# Reshaping a minibinder for carotenoid 9,10-dioxygenase

Our target is carotenoid 9,10-dioxygenase from Mesangiospermae.

Here is the target sequence: MIIFTAYCNLLSSTDPTPIALTILIWSNCFTFSDVVKVLEDGDLQTLGLLDYDKRLKHSFTAHPKVDPFTDEMFTFGYSHEPPYCTYRVITKDGSMLDPVPITIPESVMMHDFAITENYSIFMDLPLLFRPKEMVKNGEFIYKFDPTKKARFGILPRYAKDDKLIRWFELPNCFIFHNANAWEEGDEVVLVTCRLENPDLDKVNGHQSEKLENFGNELYEMRFNMKTGVSSQKQLSVSAVDFPRVNESYTGRKQRYVYCTILDSIAKVTGIIKFDLHAEPESGKKELEVGGNIQGIYDLGPGRFGSEAIFVPKQPGVSGGEDDGYLIFFVHDENTGKSEVNVIDAKTMSADPVAVVELPNRVPYGFHAFFVTEEQLAQQAE

And here is the starting binder: MVTLERNFDEDDPFKTITLDIIRGDKVERKVYKAKNNEKSKEKMYDKVLKELMKQMRQGAEAILIK

Every structure and binding outcome you meet here comes from a model, and none has been measured.

## The binder's first strand and helix

We begin with T3W, and what happens to predicted binding is that it stays about where it was. On the binder's first strand, T3 only grazes target M134. The tryptophan rests against target G205, but the binder shifts, and its E42 loses a salt bridge to target K132. Gain and loss may cancel. The starting design remains our template, the best design so far, on which we build each mutant.

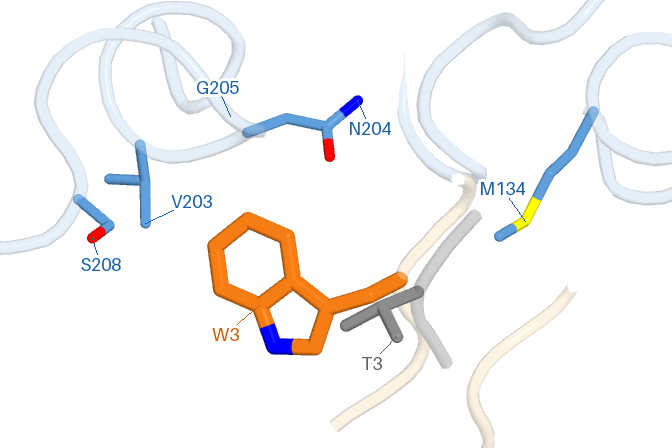
T3W beside target M134 and G205, with the old side chain in gray, the new one in orange and target residues in blue. The close-ups each come from a single predicted structure, whose polar contacts are dashed; a bond that most other predictions lack is treated as absent in the text.

With M1I+K15D+E42D+R57E, the binder appears, in the model, to hold the target about as tightly. Position 1 has no steady partner either way, and position 15 loses a faint touch on target K136. The shorter D42 gives up the salt bridges to target K132 and K136. Where R57 leaned on target H58 and S59, E57 hydrogen-bonds to H58 and meets F60. The pose moves, and the first strand loses some of its grip. This looks like an even trade, and we keep the template.

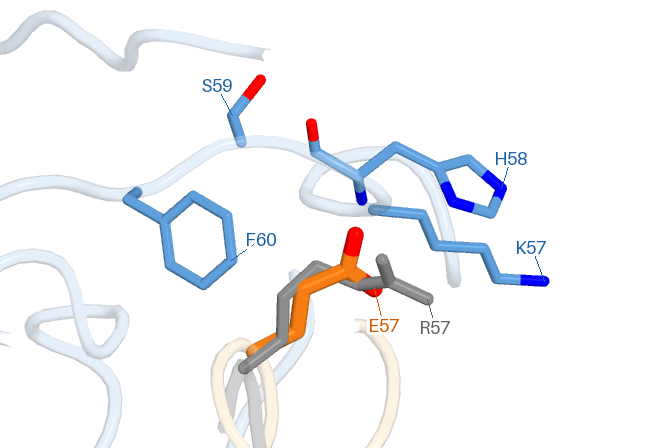
R57E near target H58, S59 and F60, with the old binder laid onto the new pose.

Next is V48W, which our calculations indicate disfavors complex formation. The small V48, on the binder's helix, sits against target V135. With tryptophan there, the model cannot place the binder reliably. A plausible reading is that this spot has too little room for so large a ring. Valine stays.

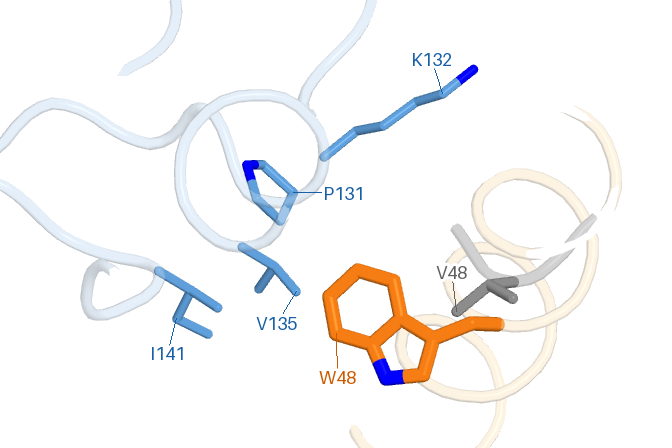
V48W among target P131, K132, V135 and I141.

Here's the takeaway for R57Q: predicted binding holds roughly steady. The binder shifts, and glutamine keeps arginine's contact with target H58 while letting go of S59. So a positive charge seems dispensable here, though we gain no reason to change the template.

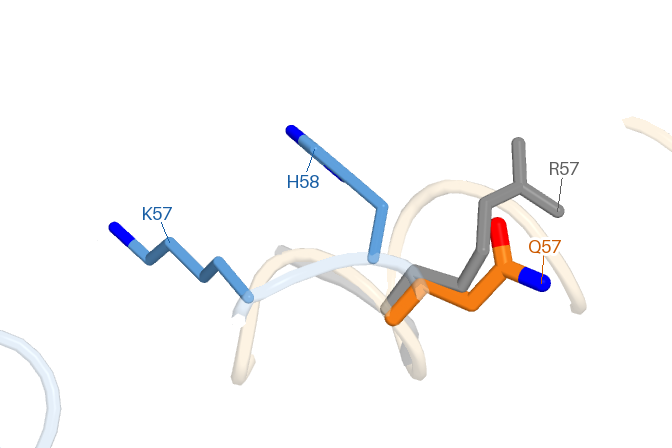
R57Q beside target K57 and H58, with the old binder superimposed on the new pose.

Our next entry, R6L+K15I+Y45F+M53R, is a large predicted regression from the template. No dependable pose emerges, so consider what we remove. R6 hydrogen-bonds to the backbone of target V135 and K136, which a leucine side chain cannot do. Y45 lies against those same residues, and K15 brushes target K136. M53 nestles among target F60, H80, F129 and P131, a largely nonpolar setting that probably suits a charge poorly. We cannot divide the blame among these replacements, and none goes forward.

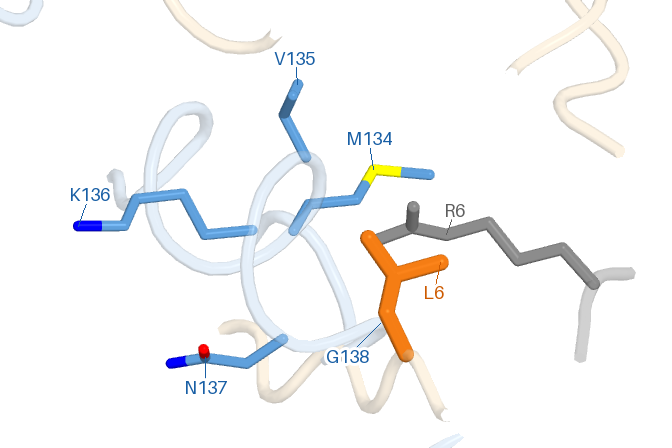
R6L alongside target M134 through G138, with the mutant laid onto the template's pose.

As for E42Q+Y45F+L52D+M53Q, this mutant is predicted to bind far more loosely, again with an uncertain pose. All of these replacements lie on the helix. Q42 lacks the charge that pairs with target K132 and K136, and F45 drops the hydroxyl from a ring that meets target V135 and K136. D52 puts an acid where leucine skims target V135, and Q53 offers a polar amide to the patch around target F60. Several of these could hurt, and the template stands.

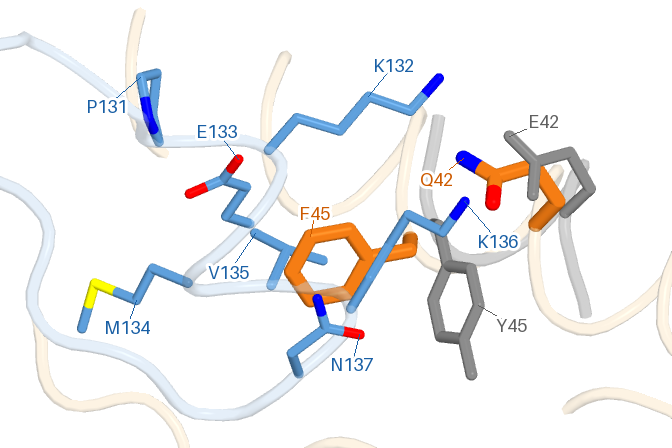
Y45F+E42Q near target K132, V135 and K136, with the mutant placed on the template's pose.

Now take V2F+L4F+L49M+M53K. What happens to computed binding is that it goes down. In the template, V2 touches target M134, L4 meets target G138, and L49 covers target P131 and K132. The mutant has no trustworthy pose to compare. The bulkier rings might crowd the strand, or lysine might be unwelcome in methionine's nonpolar niche, but we cannot separate those effects. We set this mutant aside.

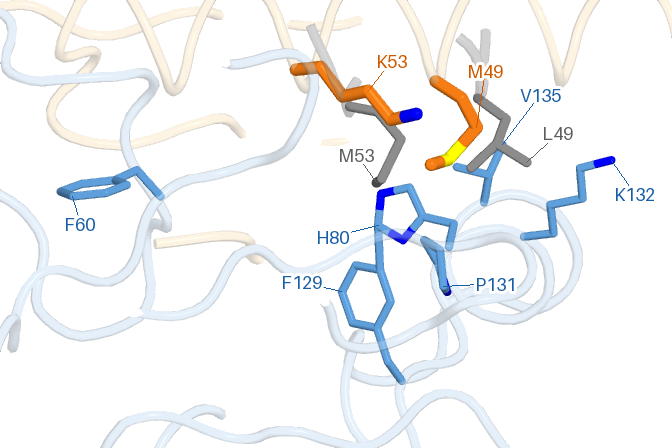
L49M+M53K with target F60, H80, F129, P131 and K132.

With Y45D, the binder appears in the prediction to grip the target far more tightly. Tyrosine contacts target V135 and K136, while aspartate keeps only V135. The binder resettles: its L4 moves from target G138 to V135, and its R6 now lies along target N137 and G138. Meanwhile, V2 leaves target M134, and E42 loses its bridge to target K132.

An acid might suit this lysine-bearing stretch of the target, but D45 shows no salt bridge, and the contacts alone don't explain so large a gain. This mutant becomes our template.

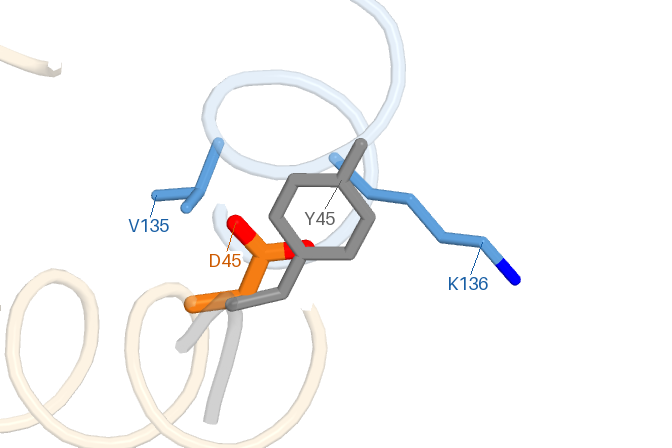
Y45D next to target V135 and K136.

## The binder's fourth strand and helix

For F14Y+D45Y+A62P+I63K, our calculations indicate that complex formation is favored over the new template. Position 14, on the second strand, has no steady target contact before or after. Tyrosine returns to position 45 and again meets target K136 as well as V135. On the fourth strand, P62 reaches target I141, where alanine met M134. K63 lies against target N204 and G205, where isoleucine only grazed M134.

Elsewhere, L4 gains target M134, R6 hydrogen-bonds to the backbone of target N137, and E42 pairs with target K136. The fourth strand's wider reach may help, but no replacement is tested alone, so we cannot say that restoring tyrosine is itself useful. The whole set goes forward as our template.

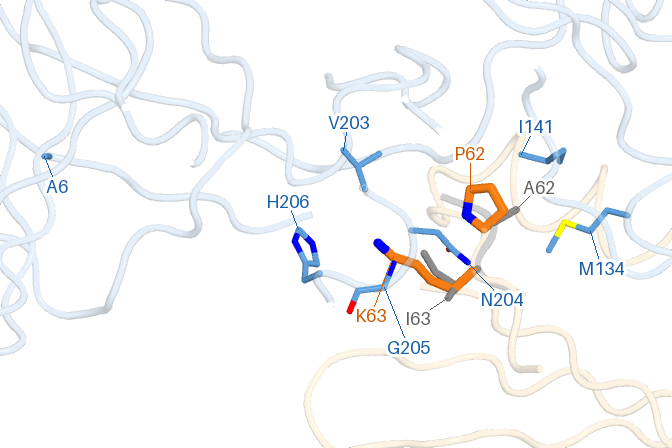
I63K+A62P near target M134, I141, N204 and G205.

The takeaway for E42M+M56E+Q58M+L64Q is that predicted binding deteriorates sharply. The model finds no convincing placement, so look at the template. E42 pairs with target K136, M56 fits against target F60, F129 and I141, and Q58 lightly touches target S33 and L49. L64 is surrounded by target M134, G138, E139 and F140. Removing a salt bridge while making well-placed hydrophobic side chains polar could explain the drop, though each replacement's share is unknown. We keep the template.

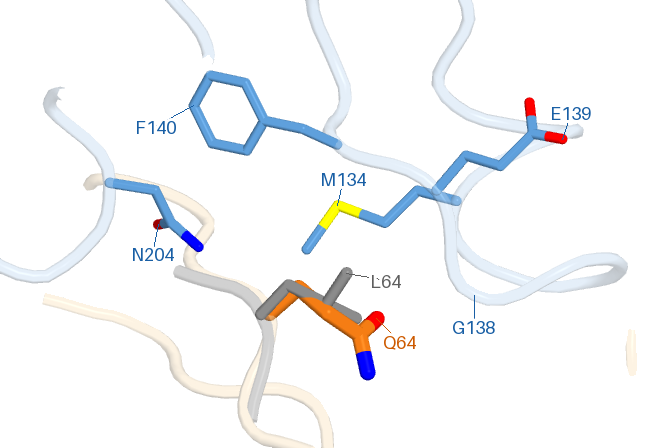
L64Q among target M134, G138, E139, F140 and N204, with the mutant overlaid on the template's pose.

The entry for Q58K shows essentially no predicted change from the template. Glutamine's glancing contacts with target S33 and L49 disappear, lysine finds no steady partner, and the binder's K63 slips off target N204. Position 58 seems peripheral, and we leave it as glutamine.

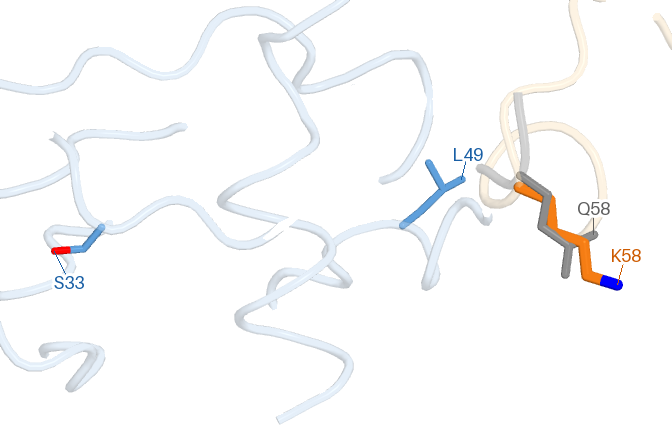
Q58K beside target S33 and L49.

Turning to M53R on its own, we have a binder predicted to hold the target much more loosely. Methionine contacts target F60, H80, F129 and P131. Arginine keeps only H80, to which it also hydrogen-bonds. As the pose shifts, the binder's L49 leaves target V135, its M56 leaves target F60, and its R57 loses a backbone hydrogen bond to target S33.

A new hydrogen bond apparently cannot repay the lost nonpolar fit. That agrees with the setbacks in earlier mutants carrying arginine, glutamine or lysine here, and this time the replacement is isolated. Methionine stays.

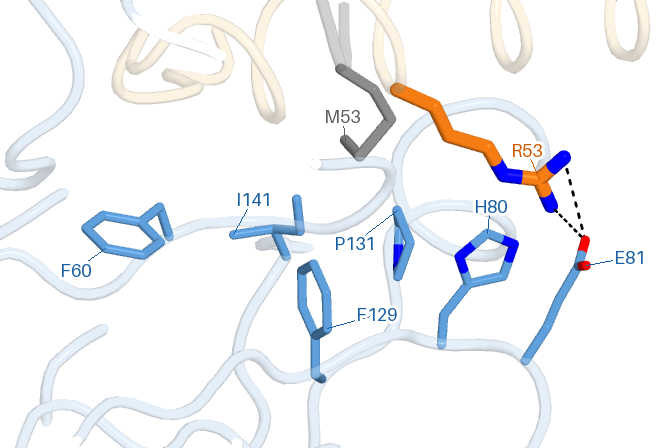
M53R among target F60, H80, F129 and P131.

What happens with L64F is that modelled binding falls. Leucine touches target M134, G138, E139 and F140, and its backbone hydrogen-bonds to target N204. Phenylalanine retains only M134 and G138. Although E42 gains target K132 and P62 gains target M134, the binder's L4 and R6 both lose contacts. Since old and new side chains are both hydrophobic, shape is the likely problem. We keep leucine.

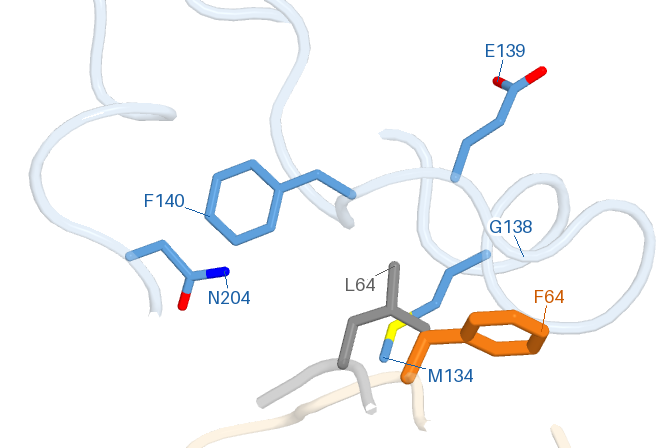
L64F with target M134, G138, E139, F140 and N204.

With K63L, the binder appears, by calculation, to bind about as tightly as the template. Lysine rests on target N204 and G205, whereas leucine merely brushes those residues, M134 and H206. The binder's L64 loses its backbone hydrogen bond to target N204, while P62 picks up target M134. Lysine itself therefore seems unnecessary, but the template is unchanged.

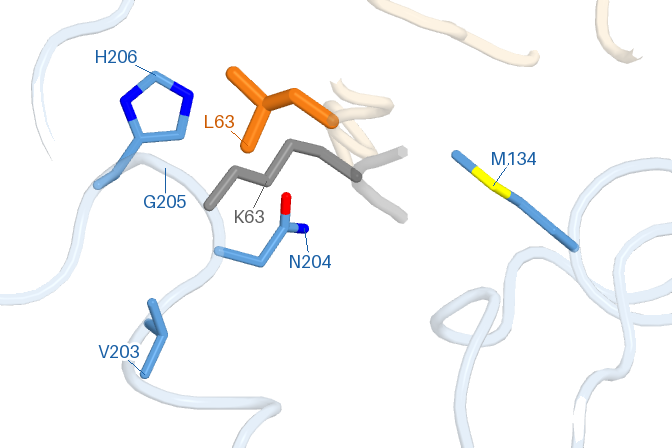
K63L near target M134, N204, G205 and H206.

## The interface as a whole

Our best design is the starting binder with F14Y+A62P+I63K, position 45 having returned to tyrosine. It is predicted to bind far better than the start, and its interface is modelled with confidence.

Here is its sequence: MVTLERNFDEDDPYKTITLDIIRGDKVERKVYKAKNNEKSKEKMYDKVLKELMKQMRQGAEPKLIK

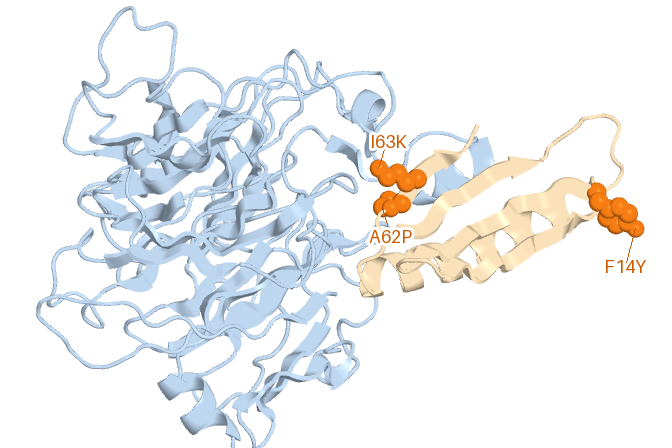
The whole final complex, with the target in pale blue, the binder in pale orange and side chains that differ from the start as orange spheres.

So what does this target want? The predictions favor flexible, nonpolar side chains against its F60 and F129. Methionine at binder position 53 has the clearest support, and M56 shares that surface. They also favor leucine over an aromatic ring at binder position 64, and a compact valine at 48, which joins the binder's L49 against target V135.

Around that core, the favored design uses L4 for nonpolar contact, R6 to hydrogen-bond to the target backbone from V135 to N137, and E42 to pair with target K136. Its P62 and K63 extend the interface to target I141, N204 and G205, though their benefit is seen only within a group. Binder positions 57, 58 and 63 tolerate the single replacements tried, and position 45 need not be aromatic.

Above all, the predictions advise against charged or polar side chains at binder position 53, and against bulky rings at 48 and 64.